# Fitting a nanobody to a bacterial response regulator

How does a binder grip a surface that is partly greasy and partly wet? On this response regulator from Pseudomonadota, the site mixes hydrophobic side chains with serines, threonine and charged residues, mostly on helices. Covering the greasy parts can pay, but polar groups stripped of water need new partners.

The target sequence: MTTNHTLLVVEDDEPKLRSIIGFLSEIVRRDIAIVSAESLTSAVSVLSSTNVVFVVVDMSIPTFDLTKDRRGGGPPQGFGGADILRFIDSETETTKSVVLTQYEEFVLRQGDMRRDPRGLEEALRSELDDRFFGVIHYAGQHGAWRQSLKEILERLALTEPI

The starting nanobody: QVQLQESGGGLVQSGGSLRLSCAASRNILSIFFMGWYRQAPGNQRELVASIFNNGGIHYVDSVKGRFTISRDIAENTVYLQMNSLNPEDTAVYYCKGVTLRRGKFNSYWGKGTQVTVSS

Folding the sequences together gives this model.
Amino acid sequence: MTTNHTLLVVEDDEPKLRSIIGFLSEIVRRDIAIVSAESLTSAVSVLSSTNVVFVVVDMSIPTFDLTKDRRGGGPPQGFGGADILRFIDSETETTKSVVLTQYEEFVLRQGDMRRDPRGLEEALRSELDDRFFGVIHYAGQHGAWRQSLKEILERLALTEPI
Amino acid sequence: QVQLQESGGGLVQSGGSLRLSCAASRNILSIFFMGWYRQAPGNQRELVASIFNNGGIHYVDSVKGRFTISRDIAENTVYLQMNSLNPEDTAVYYCKGVTLRRGKFNSYWGKGTQVTVSS
């Protein structure tokens, strides 16, 4: 059986990614494939090649995959989450998104740092259209982010009915 | 503004090869993403292969091992080498470029080139 829809999680921190994927696997509809990417370019590849209905975005991700691009100088210096949101806004018609990030990961562009979720969400909403569903603060594997994410997904009919 | 012009399409027998070219009006290292898409009659336009400005390459599964994307930076041209063609590869092939500048993405399309694979 082939799925027609993808839910994308963009996160390069493996423990956090496993936590998010584990939770989503419990609640997301069975006909939706859950796919991960760890960089801007990996996320763009998935967004360009599959029908992505929803994206969970971390704000601090590198431009290139660390495991696939070992020939360049030093580690990637990216906060590519903002650029993923901008790509979704400009290059997709229906893809929806939410930020799931830790407090200290809020760099929107050079010289524009936000230190709290409300300020980050306000800045992003001033820039993006209504397919952006806001900012959820990740405070550990079992934090309130799970319920917040579930409520968004339920509104979008992306969860299994109870 | 980026202008893209495809060439190299045509009629070829099954098992044959073609090379498509996409000439860009500006330095392709300044274009974040360039990709080949195709559209068969009655279908949606779909990605075939892509190359990022850092040289990273992606292929969809249906062409992996048969198609090769490459570039010539001095000529501002991206290529698609298509080997082992079969009738299912028949489509109009489009070149797409996506620029990223000051946090803004813009996309540009070529006019397309027809590839027809006869059995």

Residues are numbered sequentially along each chain, not by an antibody scheme. Every structure and outcome here is computed, not measured.

At the start, the nanobody's F32 and F52 cover the target's T41 and V44, while its framework L47 rests on S48 and S49. In CDR3, F105 lies against the target's D83, R86 and F87, and K96 forms a salt bridge with E91. Each step alters the current lead, the best design so far. Substitutions are always in the nanobody, and the residues they touch are the target's.

## N54Y

N54, in CDR2, rests against F64. Is predicted binding better or worse with tyrosine here?

Far worse, with no reliable pose. Pairing two aromatic rings sounds attractive, but tyrosine may be too bulky for this spot.

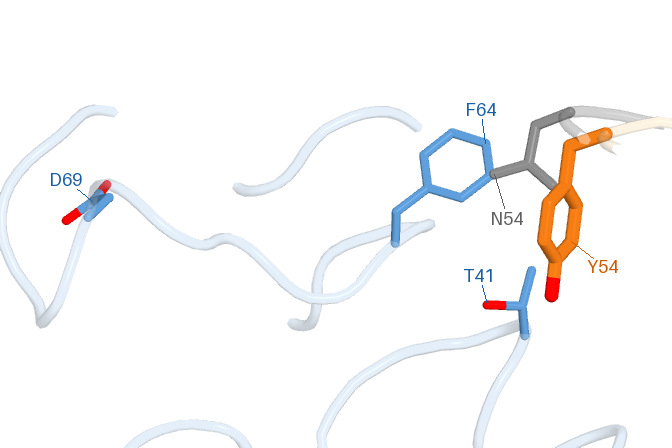
N54Y beside target T41, F64 and D69, with the old side chain gray, the new one orange and target residues blue. Each close-up shows one of several predicted models, with close polar atoms joined by dashes; the discussion ignores those that don't recur across predictions.

## L100I, G103N and F105Y

In CDR3, L100 grazes D83, G103 grazes D83 and R86, and F105 packs against both and F87. Which way would these substitutions move binding?

Sharply downward in the prediction, leaving no credible complex. F105 has the most contact to lose, but this step cannot separate the three.

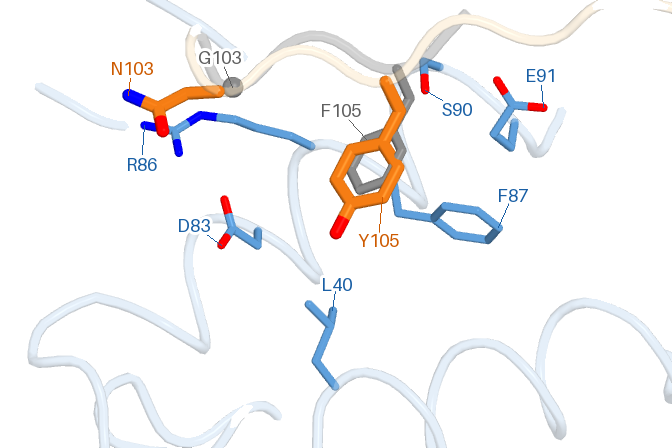
F105Y and G103N near target D83, R86 and F87.

## G103S, F105I and S107N

This set changes G103 and F105 again, plus S107, which brushes E91. How does it stack up against the current lead?

Far behind, with no dependable predicted pose. Isoleucine lacks phenylalanine's broad, flat face, which is one possible cause among several.

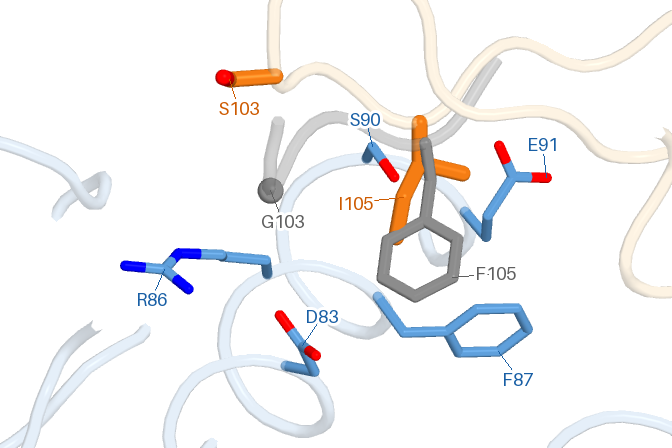
F105I and G103S on the earlier design's pose, near target D83, R86 and F87.

## F32I, N54G and G103N

F32, in CDR1, covers L40, T41 and V44. N54 meets F64, and G103 skims D83 and R86. What happens to target engagement when all three change?

It is predicted to weaken greatly, and the pose becomes uncertain. Two packing side chains shrink at once, though no single substitution can be blamed.

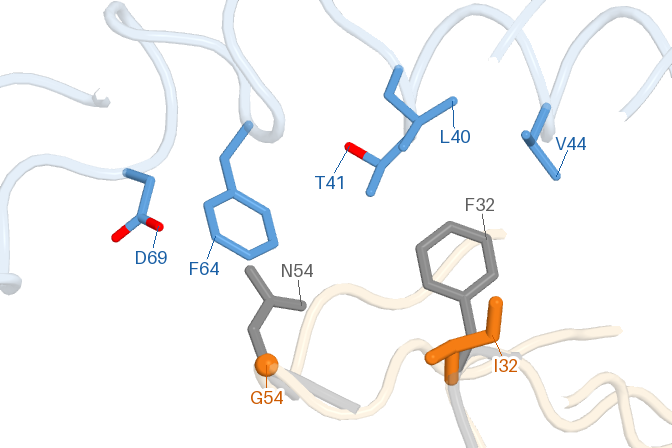
F32I and N54G on the earlier design's pose, near target L40, V44 and F64.

## F33M

F33, in CDR1, only brushes V44 and S48. How does binding shift, if at all, with methionine?

Predicted binding shifts upward, and F33M joins the current lead. Methionine makes the same glancing contacts, so they don't explain the gain. Perhaps a flexible chain fits more easily than a rigid ring.

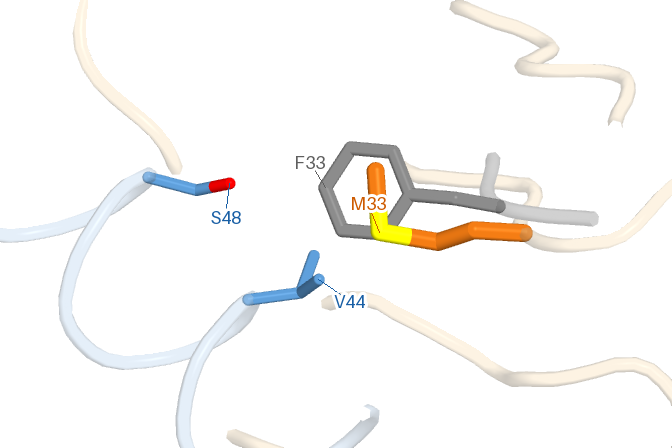
F33M beside target V44 and S48.

## N54V

Valine replaces the asparagine lying against F64. Which direction does affinity move?

Steeply downward in the model, with no convincing pose. Valine is small, so bulk alone cannot explain both this and N54Y. Asparagine's polar amide or its backbone preferences may matter.

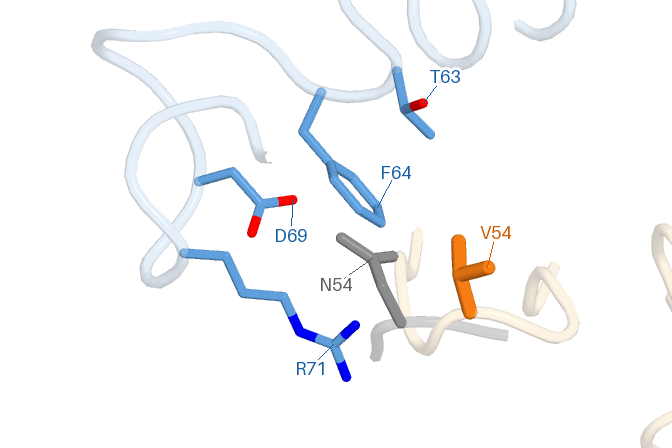
N54V among target T63, F64, D69 and R71.

## N106D

N106, in CDR3, makes slight contact with E91. Is binding better or worse with aspartate?

Neither: the prediction is about the same, and the lead keeps N106. Aspartate still just grazes E91, perhaps too loosely for the like charges to cost much.

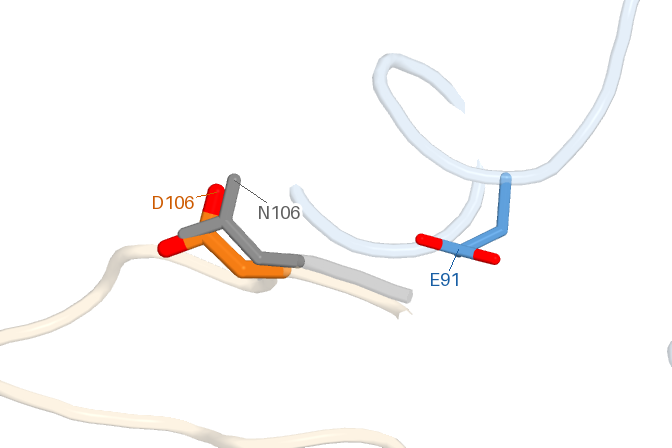
N106D near target E91.

## F52V, L100I and N106K

F52, in CDR2, packs against T41 and V44, while L100 and N106 lightly touch D83 and E91, respectively. Where would this trio move binding?

Far downward, as computed, with no trustworthy pose. Lysine could in principle pair with E91, but valine gives up an entire ring. Their effects are entangled with that of L100I.

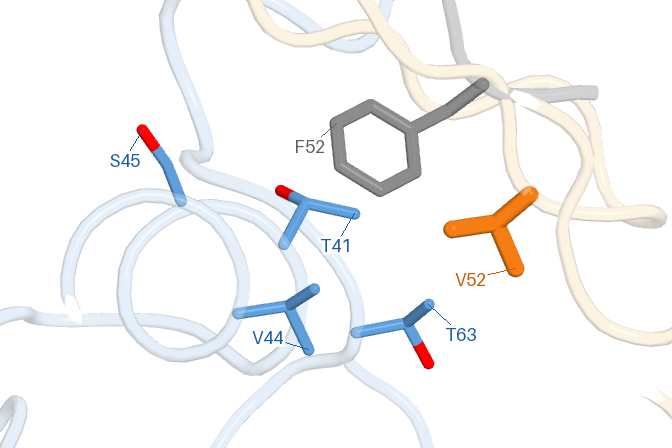
F52V near target T41, V44 and S45.

## G103L

G103 has no side chain and hardly meets D83 and R86. How does a leucine variant compare with the current lead?

It falls behind in predicted binding, even though L103 packs against R86 and makes a backbone hydrogen bond to it. The added contacts don't account for the loss. Glycine may allow a loop shape that leucine strains.

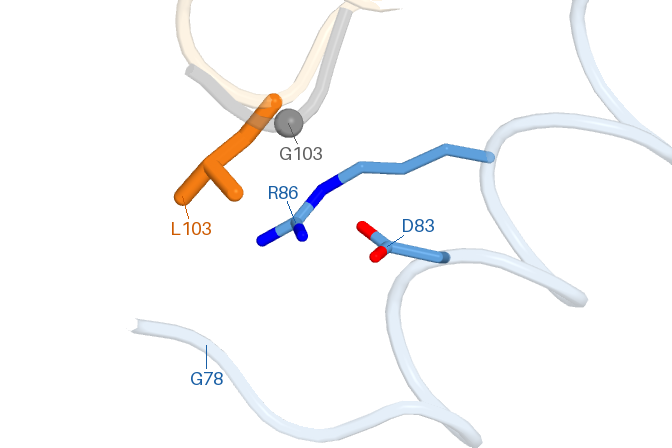
G103L near target G78, D83 and R86, with the old binder laid onto the new pose.

## F105Y

Here F105, seated on D83, R86 and F87, gains a hydroxyl while nothing else changes. What follows for engagement?

It is expected to be much weaker, and no reliable pose emerges. The ring probably sits too snugly to take an extra polar group. This substitution could have been enough to sink the earlier trio containing it.

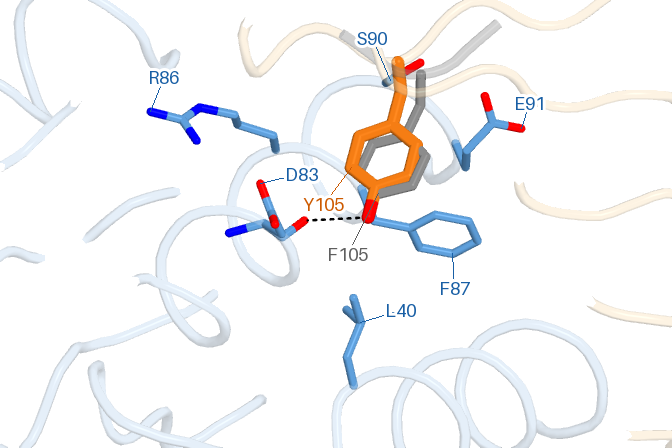
F105Y among target L40, D83, R86 and F87.

## F52L

Leucine takes the place of the ring covering T41 and V44. Does binding shift?

It drops steeply in the prediction, and the pose is left in doubt. As with the valine-containing variant, hydrophobic character seems insufficient. The surface may need a flat ring.

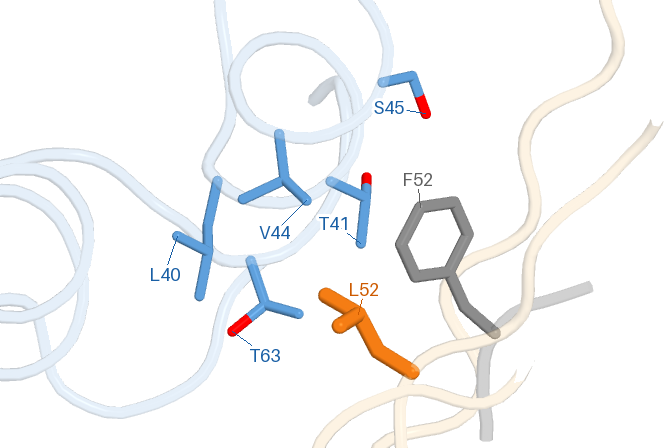
F52L near target T41, V44 and S45.

## M33K, F52L and N54Y

M33 grazes V44 and S48, F52 covers T41 and V44, and N54 leans on F64. Which way does affinity go with these replacements?

Predicted affinity plunges, with no credible complex. F52L and N54Y each fare badly alone, so this says little about lysine at 33.

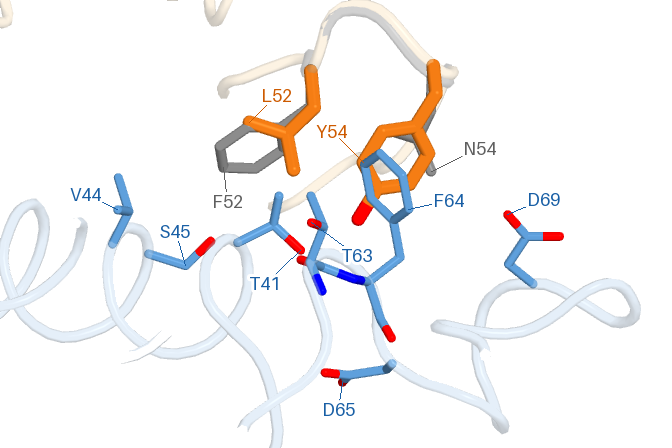
N54Y and F52L on the earlier design's pose, near target T41, V44 and F64.

## N54L, N106D and S107N

In the current lead, N54 touches F64, N106 brushes E91, and S107 hydrogen-bonds to E91. Is this combination better or worse?

Far worse in the model, again without a dependable pose. N106D is neutral alone, so suspicion falls on losing the asparagine at 54, the serine at 107, or both.

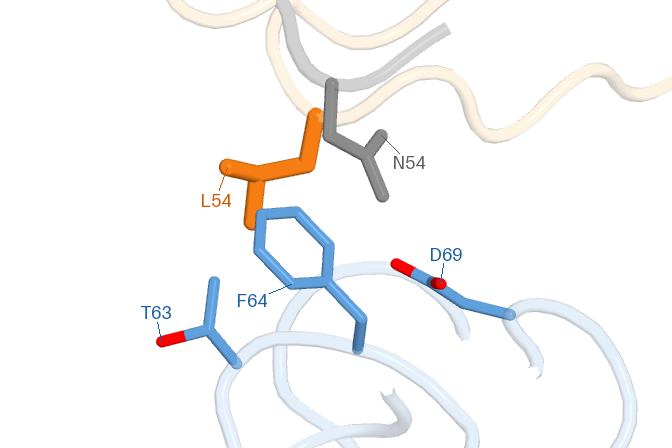
N54L on the earlier design's pose, near target T63, F64 and D69.

## H58F

H58, in CDR2, rests on S45. In what direction, if any, would phenylalanine move binding?

Upward, by prediction, and H58F is carried forward. F58 keeps the S45 contact and also reaches S49. Small serines likely leave a shallow stretch of helix that a larger, less polar ring covers well.

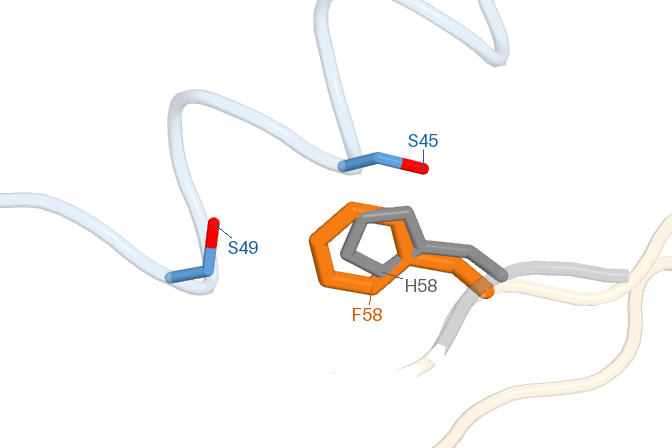
H58F beside target S45 and S49.

## L100I

In the current lead, L100 packs against D83. How does its isomer measure up?

Isoleucine comes out behind in predicted binding and holds no steady contact with the target. Branching closer to the backbone probably spoils the reach to D83.

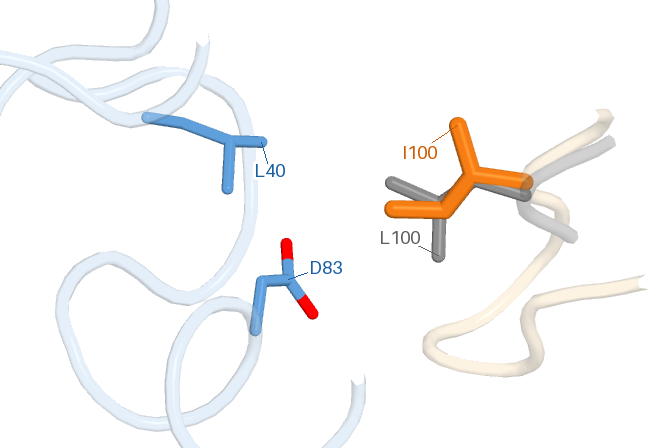
L100I near target L40 and D83.

## F52Y, I57T and V98I

F52 covers T41 and V44, while I57 in CDR2 and V98 in CDR3 have no consistent target contact. What do these substitutions mean for engagement?

It is predicted to strengthen, and all three are kept. Y52 retains the packing and adds hydrogen bonds to the backbone of T41 and S45, and to the S45 side chain. I98 reaches F87, while T57 makes no steady contact. Elsewhere, N54 gains a hydrogen bond to D69 and S107 loses its bond to E91.

Tyrosine plausibly suits position 52 because it preserves the ring and finds partners for its hydroxyl, but no variant isolates its contribution.

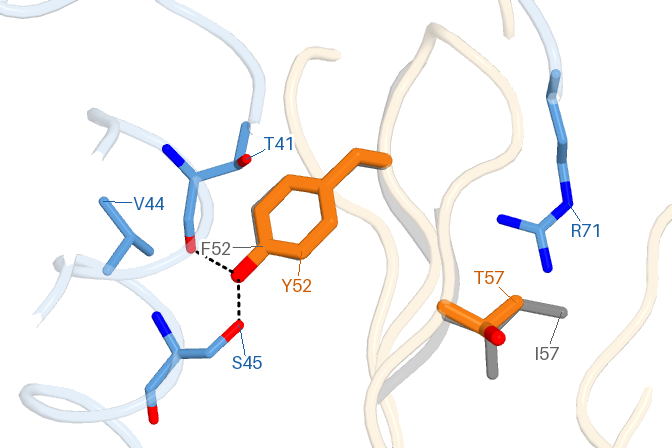
F52Y and I57T near target T41, V44, S45 and R71.

## What this target wants

The best design carries F33M, F52Y, I57T, H58F and V98I. Its modelled interface is confident, and its predicted binding is far better than the starting nanobody's.

Its sequence: QVQLQESGGGLVQSGGSLRLSCAASRNILSIFMMGWYRQAPGNQRELVASIYNNGGTFYVDSVKGRFTISRDIAENTVYLQMNSLNPEDTAVYYCKGITLRRGKFNSYWGKGTQVTVSS

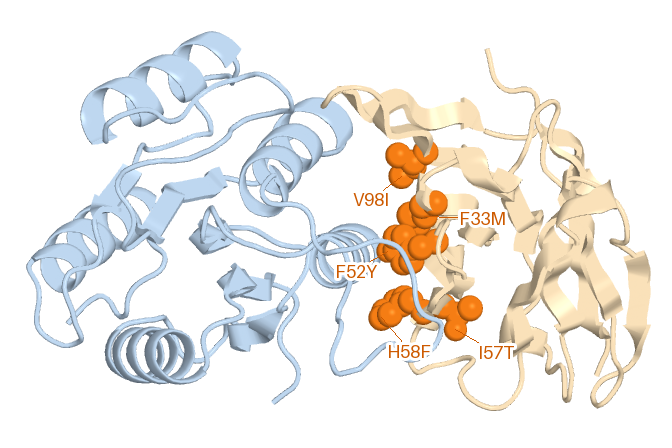
The final complex, with the target pale blue, the nanobody pale orange and side chains that differ from the start as orange spheres.

The predictions favor aromatic rings along the target helix running from L40 to S49: the nanobody's F32 over L40, T41 and V44, Y52 over T41 and V44 with hydrogen bonds to T41 and S45, and F58 over S45 and S49. Its L47 covers S48 and S49, and methionine is preferred to phenylalanine at 33.

On the target's D83 to E91 stretch, the favored design places F105 against D83, R86 and F87, I98 against F87, and a positive K96 opposite E91. K96 and L47 are never varied, and F32 and V98 change only in combination, so their case rests mainly on contacts.

The predictions also favor keeping the nanobody's N54 beside the target's F64 and D69, along with leucine at 100 and glycine at 103. They argue against aliphatic replacements at 52, tyrosine or valine at 54, and a hydroxyl on the ring at 105.